Fitting a nanobody to an endonuclease domain-containing protein

This site on an endonuclease domain-containing protein from Pseudomonadota mixes oily side chains with charges of both signs, on a largely helical surface. A binder has to shield the oily parts from water without stranding a charge or pressing like charges together.

Target sequence: MAAPRRARAKRMRREPTEAEKLFWWEIRDRRLEGHKFKRQYLVAGYIADFVCLERKLIIELDGGQHSETTEYDAKRSADLQVHGFRVLRIWNAEIFKNMEGVIDAVLAELGSSSPSPSP

Starting nanobody: QVQLQESGGGLVQAGGSLRLSCAASGGTVSDYLMGWFRQAPGKEREFVAASASDDDFTYYADSVRGRFTISRDNAKNTVYLEMNSLKPEDTAVYYCAALRSKSILLFRRGNADFWGQGTQVTVSS

Co-folded model of the target and the binder:
Amino acid sequence: MAAPRRARAKRMRREPTEAEKLFWWEIRDRRLEGHKFKRQYLVAGYIADFVCLERKLIIELDGGQHSETTEYDAKRSADLQVHGFRVLRIWNAEIFKNMEGVIDAVLAELGSSSPSPSP
Amino acid sequence: QVQLQESGGGLVQAGGSLRLSCAASGGTVSDYLMGWFRQAPGKEREFVAASASDDDFTYYADSVRGRFTISRDNAKNTVYLEMNSLKPEDTAVYYCAALRSKSILLFRRGNADFWGQGTQVTVSS
Repeated sequence: MAAPRRARAKRMRREPTEAEKLFWWEIRDRRLEGHKFKRQYLVAGYIADFVCLERKLIIELDGGQHSETTEYDAKRSADLQVHGFRVLRIWNAEIFKNMEGVIDAVLAELGSSSPSPSP
Repeated sequence: QVQLQESGGGLVQAGGSLRLSCAASGGTVSDYLMGWFRQAPGKEREFVAASASDDDFTYYADSVRGRFTISRDNAKNTVYLEMNSLKPEDTAVYYCAALRSKSILLFRRGNADFWGQGTQVTVSS
């Protein structure tokens, strides 16, 4: 409880990254096939970078290129899965050099019916 | 129906600065993703910068980031490109463009609804 509350307050004072700005611009205001996304939104005790509540899809942007955060992300994804959410992680580099592929991947996840378990 | 008119081009020495203006009529710049492209002789037109009023969105091509600044004055229905630390490689005809859909994906690939006539910028050594 305390950590998510503190992280939320910290987020309110932090500027979004360039990757976050670019991605949000493309999906905000139902621009992506009418789906409503929220950014920096509290879901089950975690702050999600982006979430579509209707389709229970969380999108996380990652600035790191190494998997040392993968164990944390796997734990986070498992916890969120208990609440019916799927988590799609996207490297910041893909935002900059292959945004079209990123959007295609997001649309594919949105088109998959309900969220499914992830290992 | 939207008409875009660029101005402010000219000859400048390397390291110098120049400010381009794009005045719009027949539409309101705040309703569009507005931006700048450039085309050097014998090359394809390339994206330079984009701006929208929503969230003060701006986006720059890597080649100009840190040197160019896009801004807008909605009251004057005008968009600006402030170009600093100019290089001979910046020599081109600069075009203003507007896209109603506001997609940065489409815009940076050269998809826009309205284009200006262009203004020449020449940077000498």

All structures and binding effects here are computed predictions, not laboratory measurements. Residues are numbered sequentially along each chain, not by an antibody scheme.

The starting design is the first running best. Its CDR2 loop lies against target L22 and W25 and pairs with nearby arginines, while CDR3 extends from that patch to target E26, M99 and E100. Each mutant makes its edits in the running best.

Problem. Would F to L at position 57, with Y to F at position 59, make a stronger or weaker candidate?

Solution. Weaker, the prediction suggests. In CDR2, binder F57 rests on target W25 and binder Y59 on target L22. The mutant cannot be placed reliably, so its contacts are unknown. Losing the flat ring at 57 or the hydroxyl at 59 could be responsible. The starting design stays.

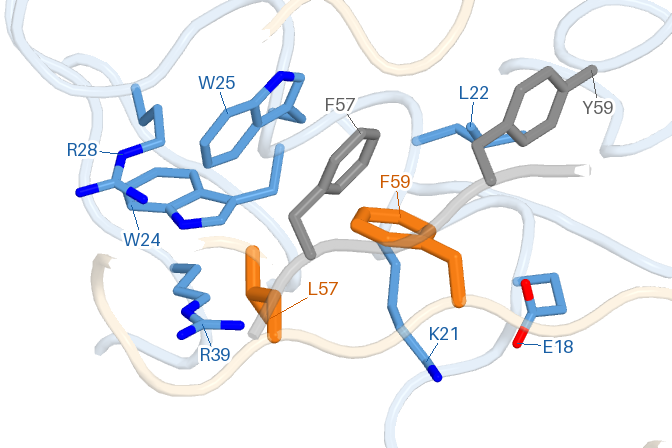
F to L at position 57 and Y to F at position 59 near target L22 and W25, with old side chains gray, new ones orange and target residues blue. Each close-up shows one of several predicted models, with close polar atoms joined by dashes; the text counts only contacts that most of the models share.

Problem. Which direction does binding move with A to P at position 52 and S to F at position 103?

Solution. Downward, as modelled, and neither edit is kept. Binder A52 in CDR2 touches target W25, and binder S103 in CDR3 hydrogen-bonds to target E26. The new arrangement is uncertain, but proline may strain the backbone, and phenylalanine has no hydroxyl to offer the glutamate.

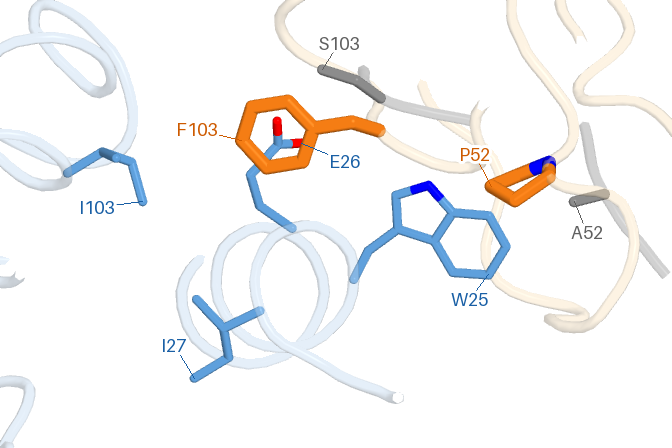
A to P at position 52 and S to F at position 103, overlaid on the earlier pose near target W25 and E26.

Problem. How do S to T at position 103 and R to P at position 109 affect complex formation?

Solution. It is predicted to be disfavoured, so both are dropped. Threonine retains a hydroxyl, but proline cannot replace the salt bridge from binder R109 to target E100 and may distort CDR3. No dependable structure emerges to check this.

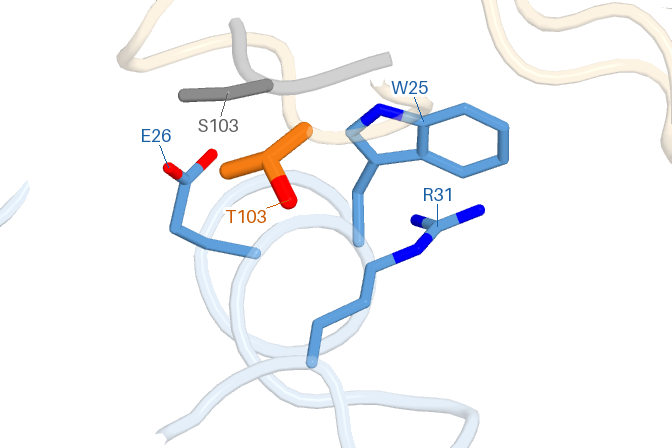
S to T at position 103, overlaid on the earlier pose near target W25, E26 and R31.

Problem. Would F to A at position 57, with L to K at position 105, strengthen or weaken the candidate?

Solution. Weaken it, by prediction. Alanine removes the ring that meets target W25, while lysine puts a charge where binder L105 lies against target M99 and E100. Lost hydrophobic contact is plausible, although the mutant's placement is unresolved. Neither edit stays.

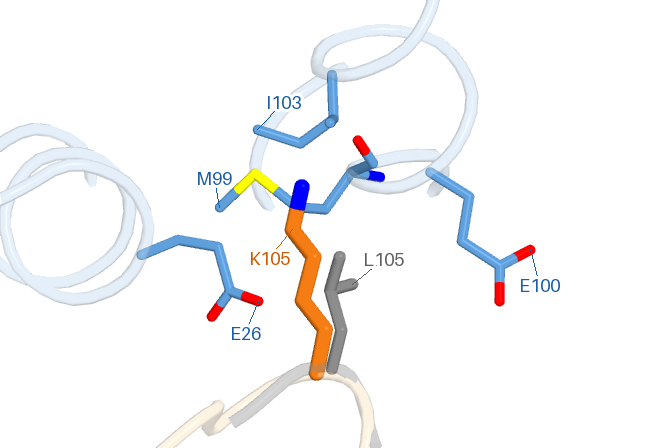
L to K at position 105, overlaid on the earlier pose near target E26, M99 and E100.

Problem. Which way does binding move with L to F at position 33 and K to R at position 102?

Solution. Downward in the prediction, and both are discarded. Binder L33 in CDR1 only grazes target W25. Binder K102 lies against that tryptophan and makes a backbone hydrogen bond with it, close to positive target R31. Larger side chains might crowd this corner, but their positions are uncertain.

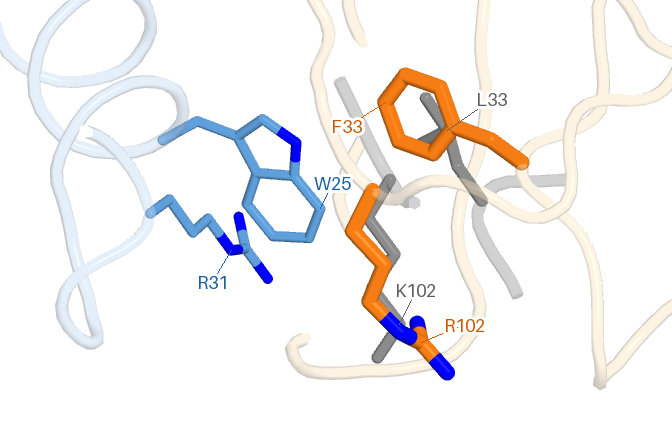
L to F at position 33 and K to R at position 102 near target W25 and R31.

Problem. What do D to S at position 54 and I to T at position 104 do to complex formation?

Solution. They are predicted to disfavour it and are not kept. Binder D54 touches target W25 and pairs with target R31, while binder I104 covers target L22 and W25. The new contacts are unknown, though small, polar threonine probably suits that oily patch less well.

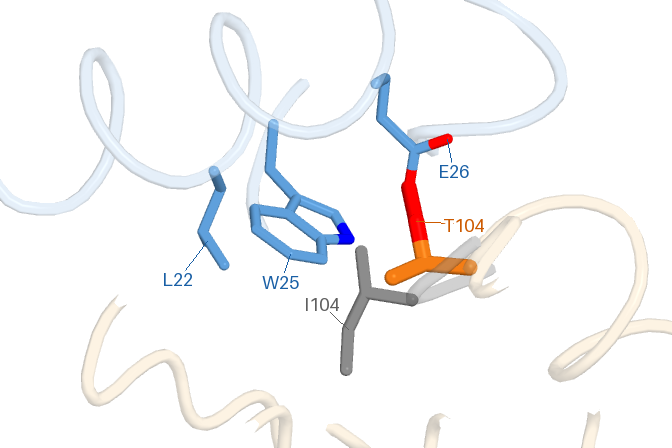
I to T at position 104 near target L22, W25 and E26.

Problem. Would I to L at position 104, with R to Q at position 108, make a stronger or weaker candidate?

Solution. Neither; predicted binding is about the same, and the starting design stays. Binder L104 keeps the backbone hydrogen bond to target E26 but loses the packing against target L22 and W25. Binder R108 only brushes target F96 and M99, and glutamine makes no lasting contact. The contacts do not explain why the lost packing is tolerated.

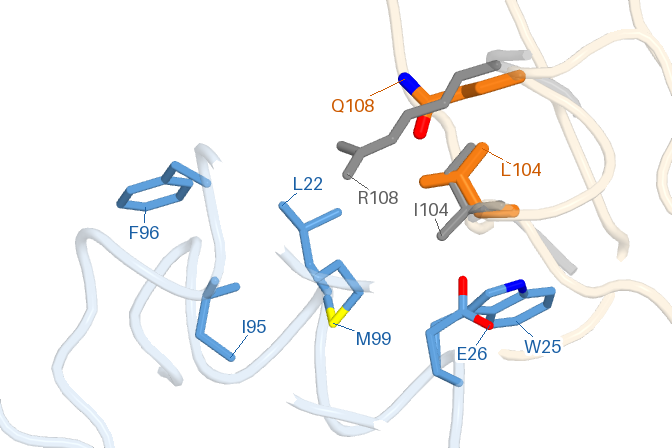
I to L at position 104 and R to Q at position 108 near target L22, W25, E26 and F96.

Problem. Where does binding go with L to E at position 33 and R to Y at position 109?

Solution. Downward, as computed, so neither is retained. Glutamate brings a charge to the edge of target W25, and tyrosine removes the charge that pairs with target E100. Either could hurt, and the mutant has no trustworthy pose to consult.

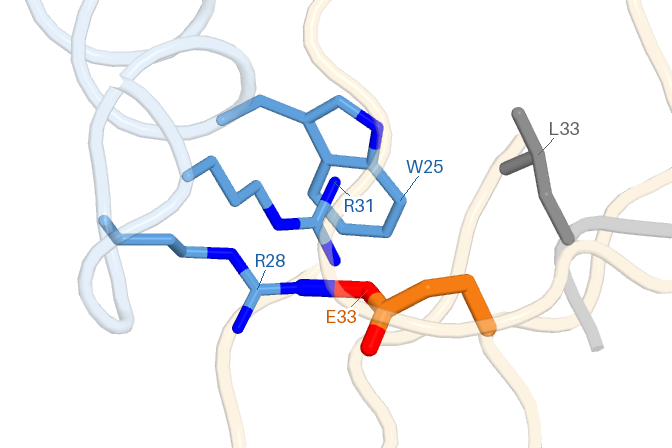
L to E at position 33 near target W25, R28 and R31.

Problem. How does complex formation respond to F to Y at position 57 and L to V at position 105?

Solution. It is predicted to be disfavoured, and both are dropped. The geometry is unresolved, but an added hydroxyl may fit poorly beside target W25, or the shorter valine may fall short of target M99.

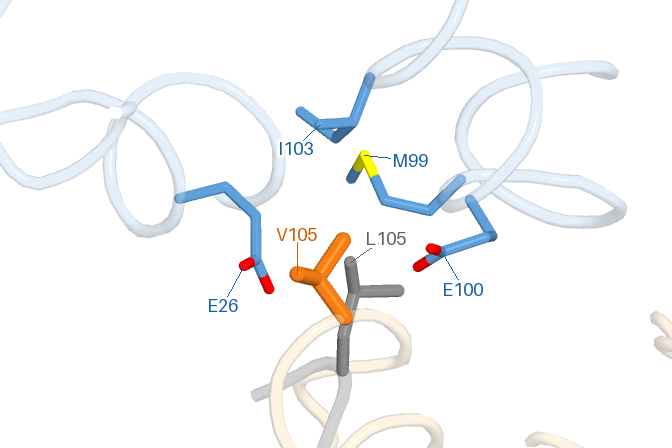
L to V at position 105 near target E26, M99 and E100.

Problem. Is the candidate stronger or weaker with D to Y at position 55 and R to D at position 109?

Solution. Weaker, as modelled, leaving the running best unchanged. Binder D55 forms salt bridges with target R28 and R39, which neutral tyrosine cannot do. Aspartate at 109 would offer target E100 a like charge. Lost charge pairing is a likely cause, though no reliable structure confirms it.

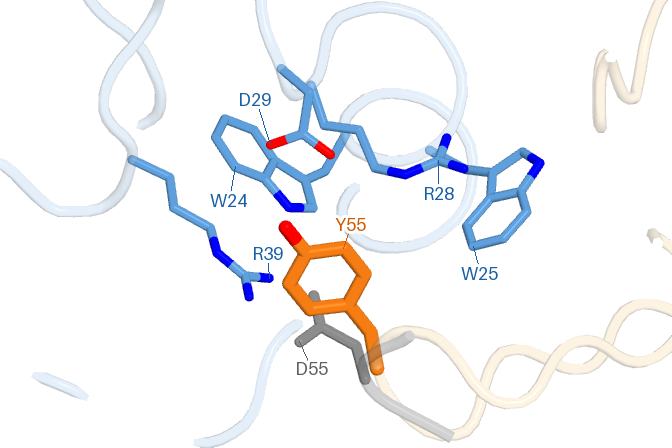
D to Y at position 55 near target R28 and R39.

Problem. Which direction does binding take with D to E at position 54 and R to K at position 109?

Solution. Upward, by prediction, and this mutant becomes the running best. Binder K109 preserves the salt bridge to target E100. Binder E54 still touches target W25, but loses both the bridge to target R31 and the close approach to negative target D29. Relieved repulsion may outweigh the lost pair, although neither edit can be credited alone.

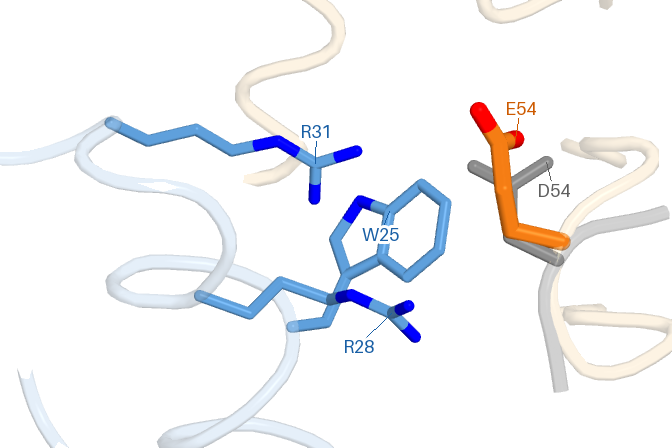
D to E at position 54 near target W25, R28 and R31.

Problem. What happens to complex formation with I to M at position 104 and L to M at position 105?

Solution. It is predicted to be favoured, and both edits join the running best. Like the residues they replace, binder M104 covers target L22 and W25, binder M105 meets target M99 and E100, and both backbones hydrogen-bond to target E26. Elsewhere, binder T58 gains a backbone hydrogen bond with target K21, and binder R65 gains packing and a salt bridge with target E18. Flexible, unbranched methionines may let the whole nanobody settle more snugly.

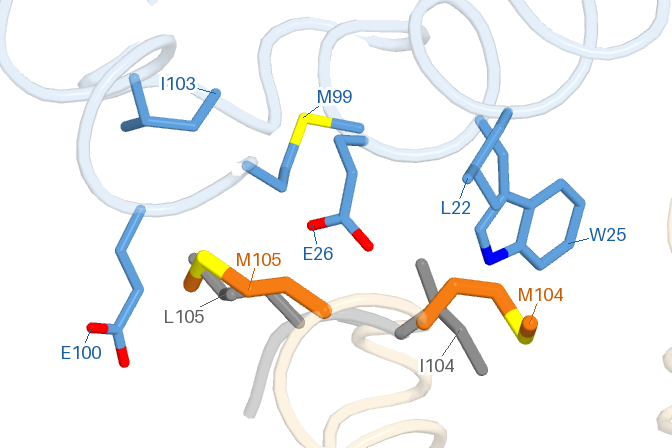
I to M at position 104 and L to M at position 105 near target L22, W25, E26 and M99.

Problem. Would Y to W at position 59, with R to Q at position 108, give a stronger or weaker candidate?

Solution. Stronger, the prediction suggests, and both are carried forward. Binder Y59 touches target E18 and L22, and tryptophan extends that coverage to target K21 and F96. Binder R108 by now rests on target L22 and hydrogen-bonds to the backbone of target F96. Glutamine gives up these contacts, and binder R65 stops packing against target E18. The broader ring plausibly outweighs the losses, though it is not tested alone.

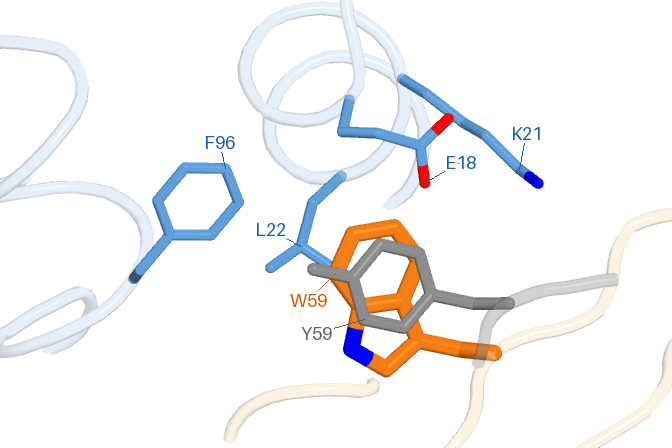
Y to W at position 59 near target E18, K21, L22 and F96.

Problem. Which way does binding move with S to R at position 103 and M to R at position 105?

Solution. Steeply downward, as computed, so neither is kept. Binder R103 loses serine's hydrogen bond to target E26 and presses against positive target R31. Binder R105 keeps its backbone bond and its contact with target M99, and gains a salt bridge to target E26, but leaves target E100. Repulsion and the cost of burying charge may overwhelm the new pair.

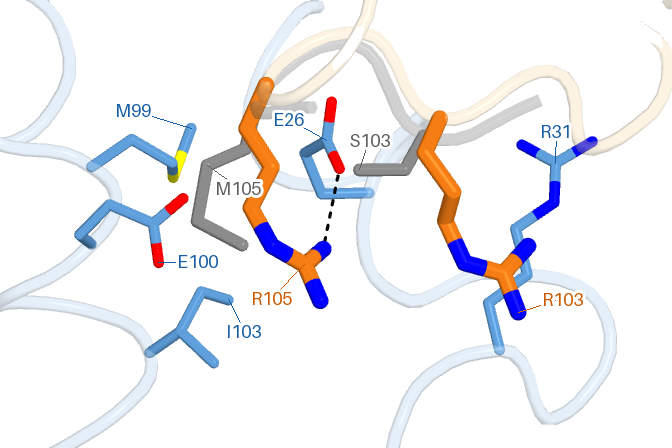
S to R at position 103 and M to R at position 105 near target E26, R31 and M99.

Problem. How do L to M at position 33 and S to Y at position 103 affect complex formation?

Solution. It is predicted to be disfavoured, and the running best stands. Binder M33 reaches target W25, where leucine has no consistent contact. Binder Y103 lies against target R31 and hydrogen-bonds to its backbone, and binder K102 gains a backbone bond with the same arginine. Yet serine's bond to target E26 disappears, and it may be worth more than these additions.

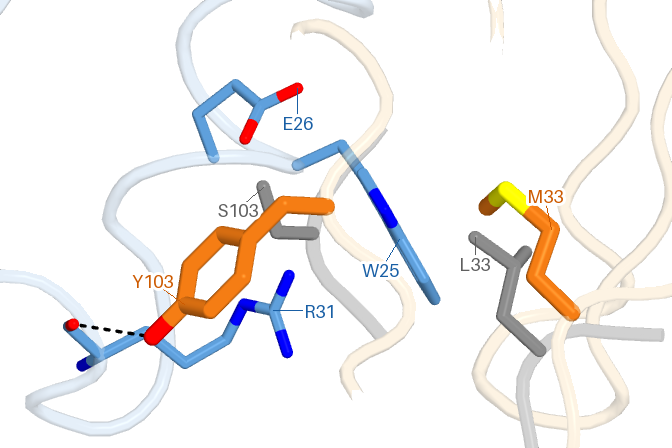
L to M at position 33 and S to Y at position 103 near target W25, E26 and R31.

The best design overall carries E54, W59, M104, M105, Q108 and K109. Its predicted binding is far better than that of the start, with moderate confidence in the modelled interface.

Final nanobody: QVQLQESGGGLVQAGGSLRLSCAASGGTVSDYLMGWFRQAPGKEREFVAASASEDDFTWYADSVRGRFTISRDNAKNTVYLEMNSLKPEDTAVYYCAALRSKSMMLFQKGNADFWGQGTQVTVSS

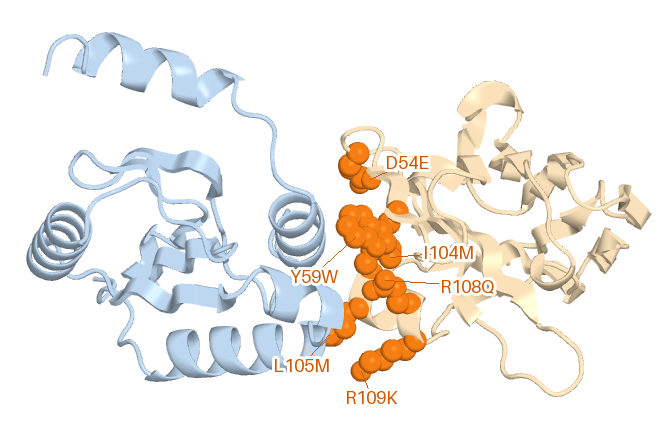
The final complex, with the target pale blue, the binder pale orange and side chains that differ from the start as orange spheres.

The predictions favour a binder that covers target L22 and W25 with nonpolar surface. In CDR2 that means small A52, aromatic F57 and a broad W59 reaching target F96. In CDR3 it means the long stem of K102 and flexible methionines at 104 and 105, the latter meeting target M99. Target E26 is best served by the small hydroxyl of binder S103 and the backbone of both methionines.

Around this core, the predictions favour binder D55 facing target R28, glutamate at 54, and a positive residue at 109 facing target E100. Because the edits come in pairs, each single-position preference remains an inference. With that caution, they argue against bulky residues at 103, positive or shortened side chains at 105, replacing F57, and removing the charges at 55 and 109.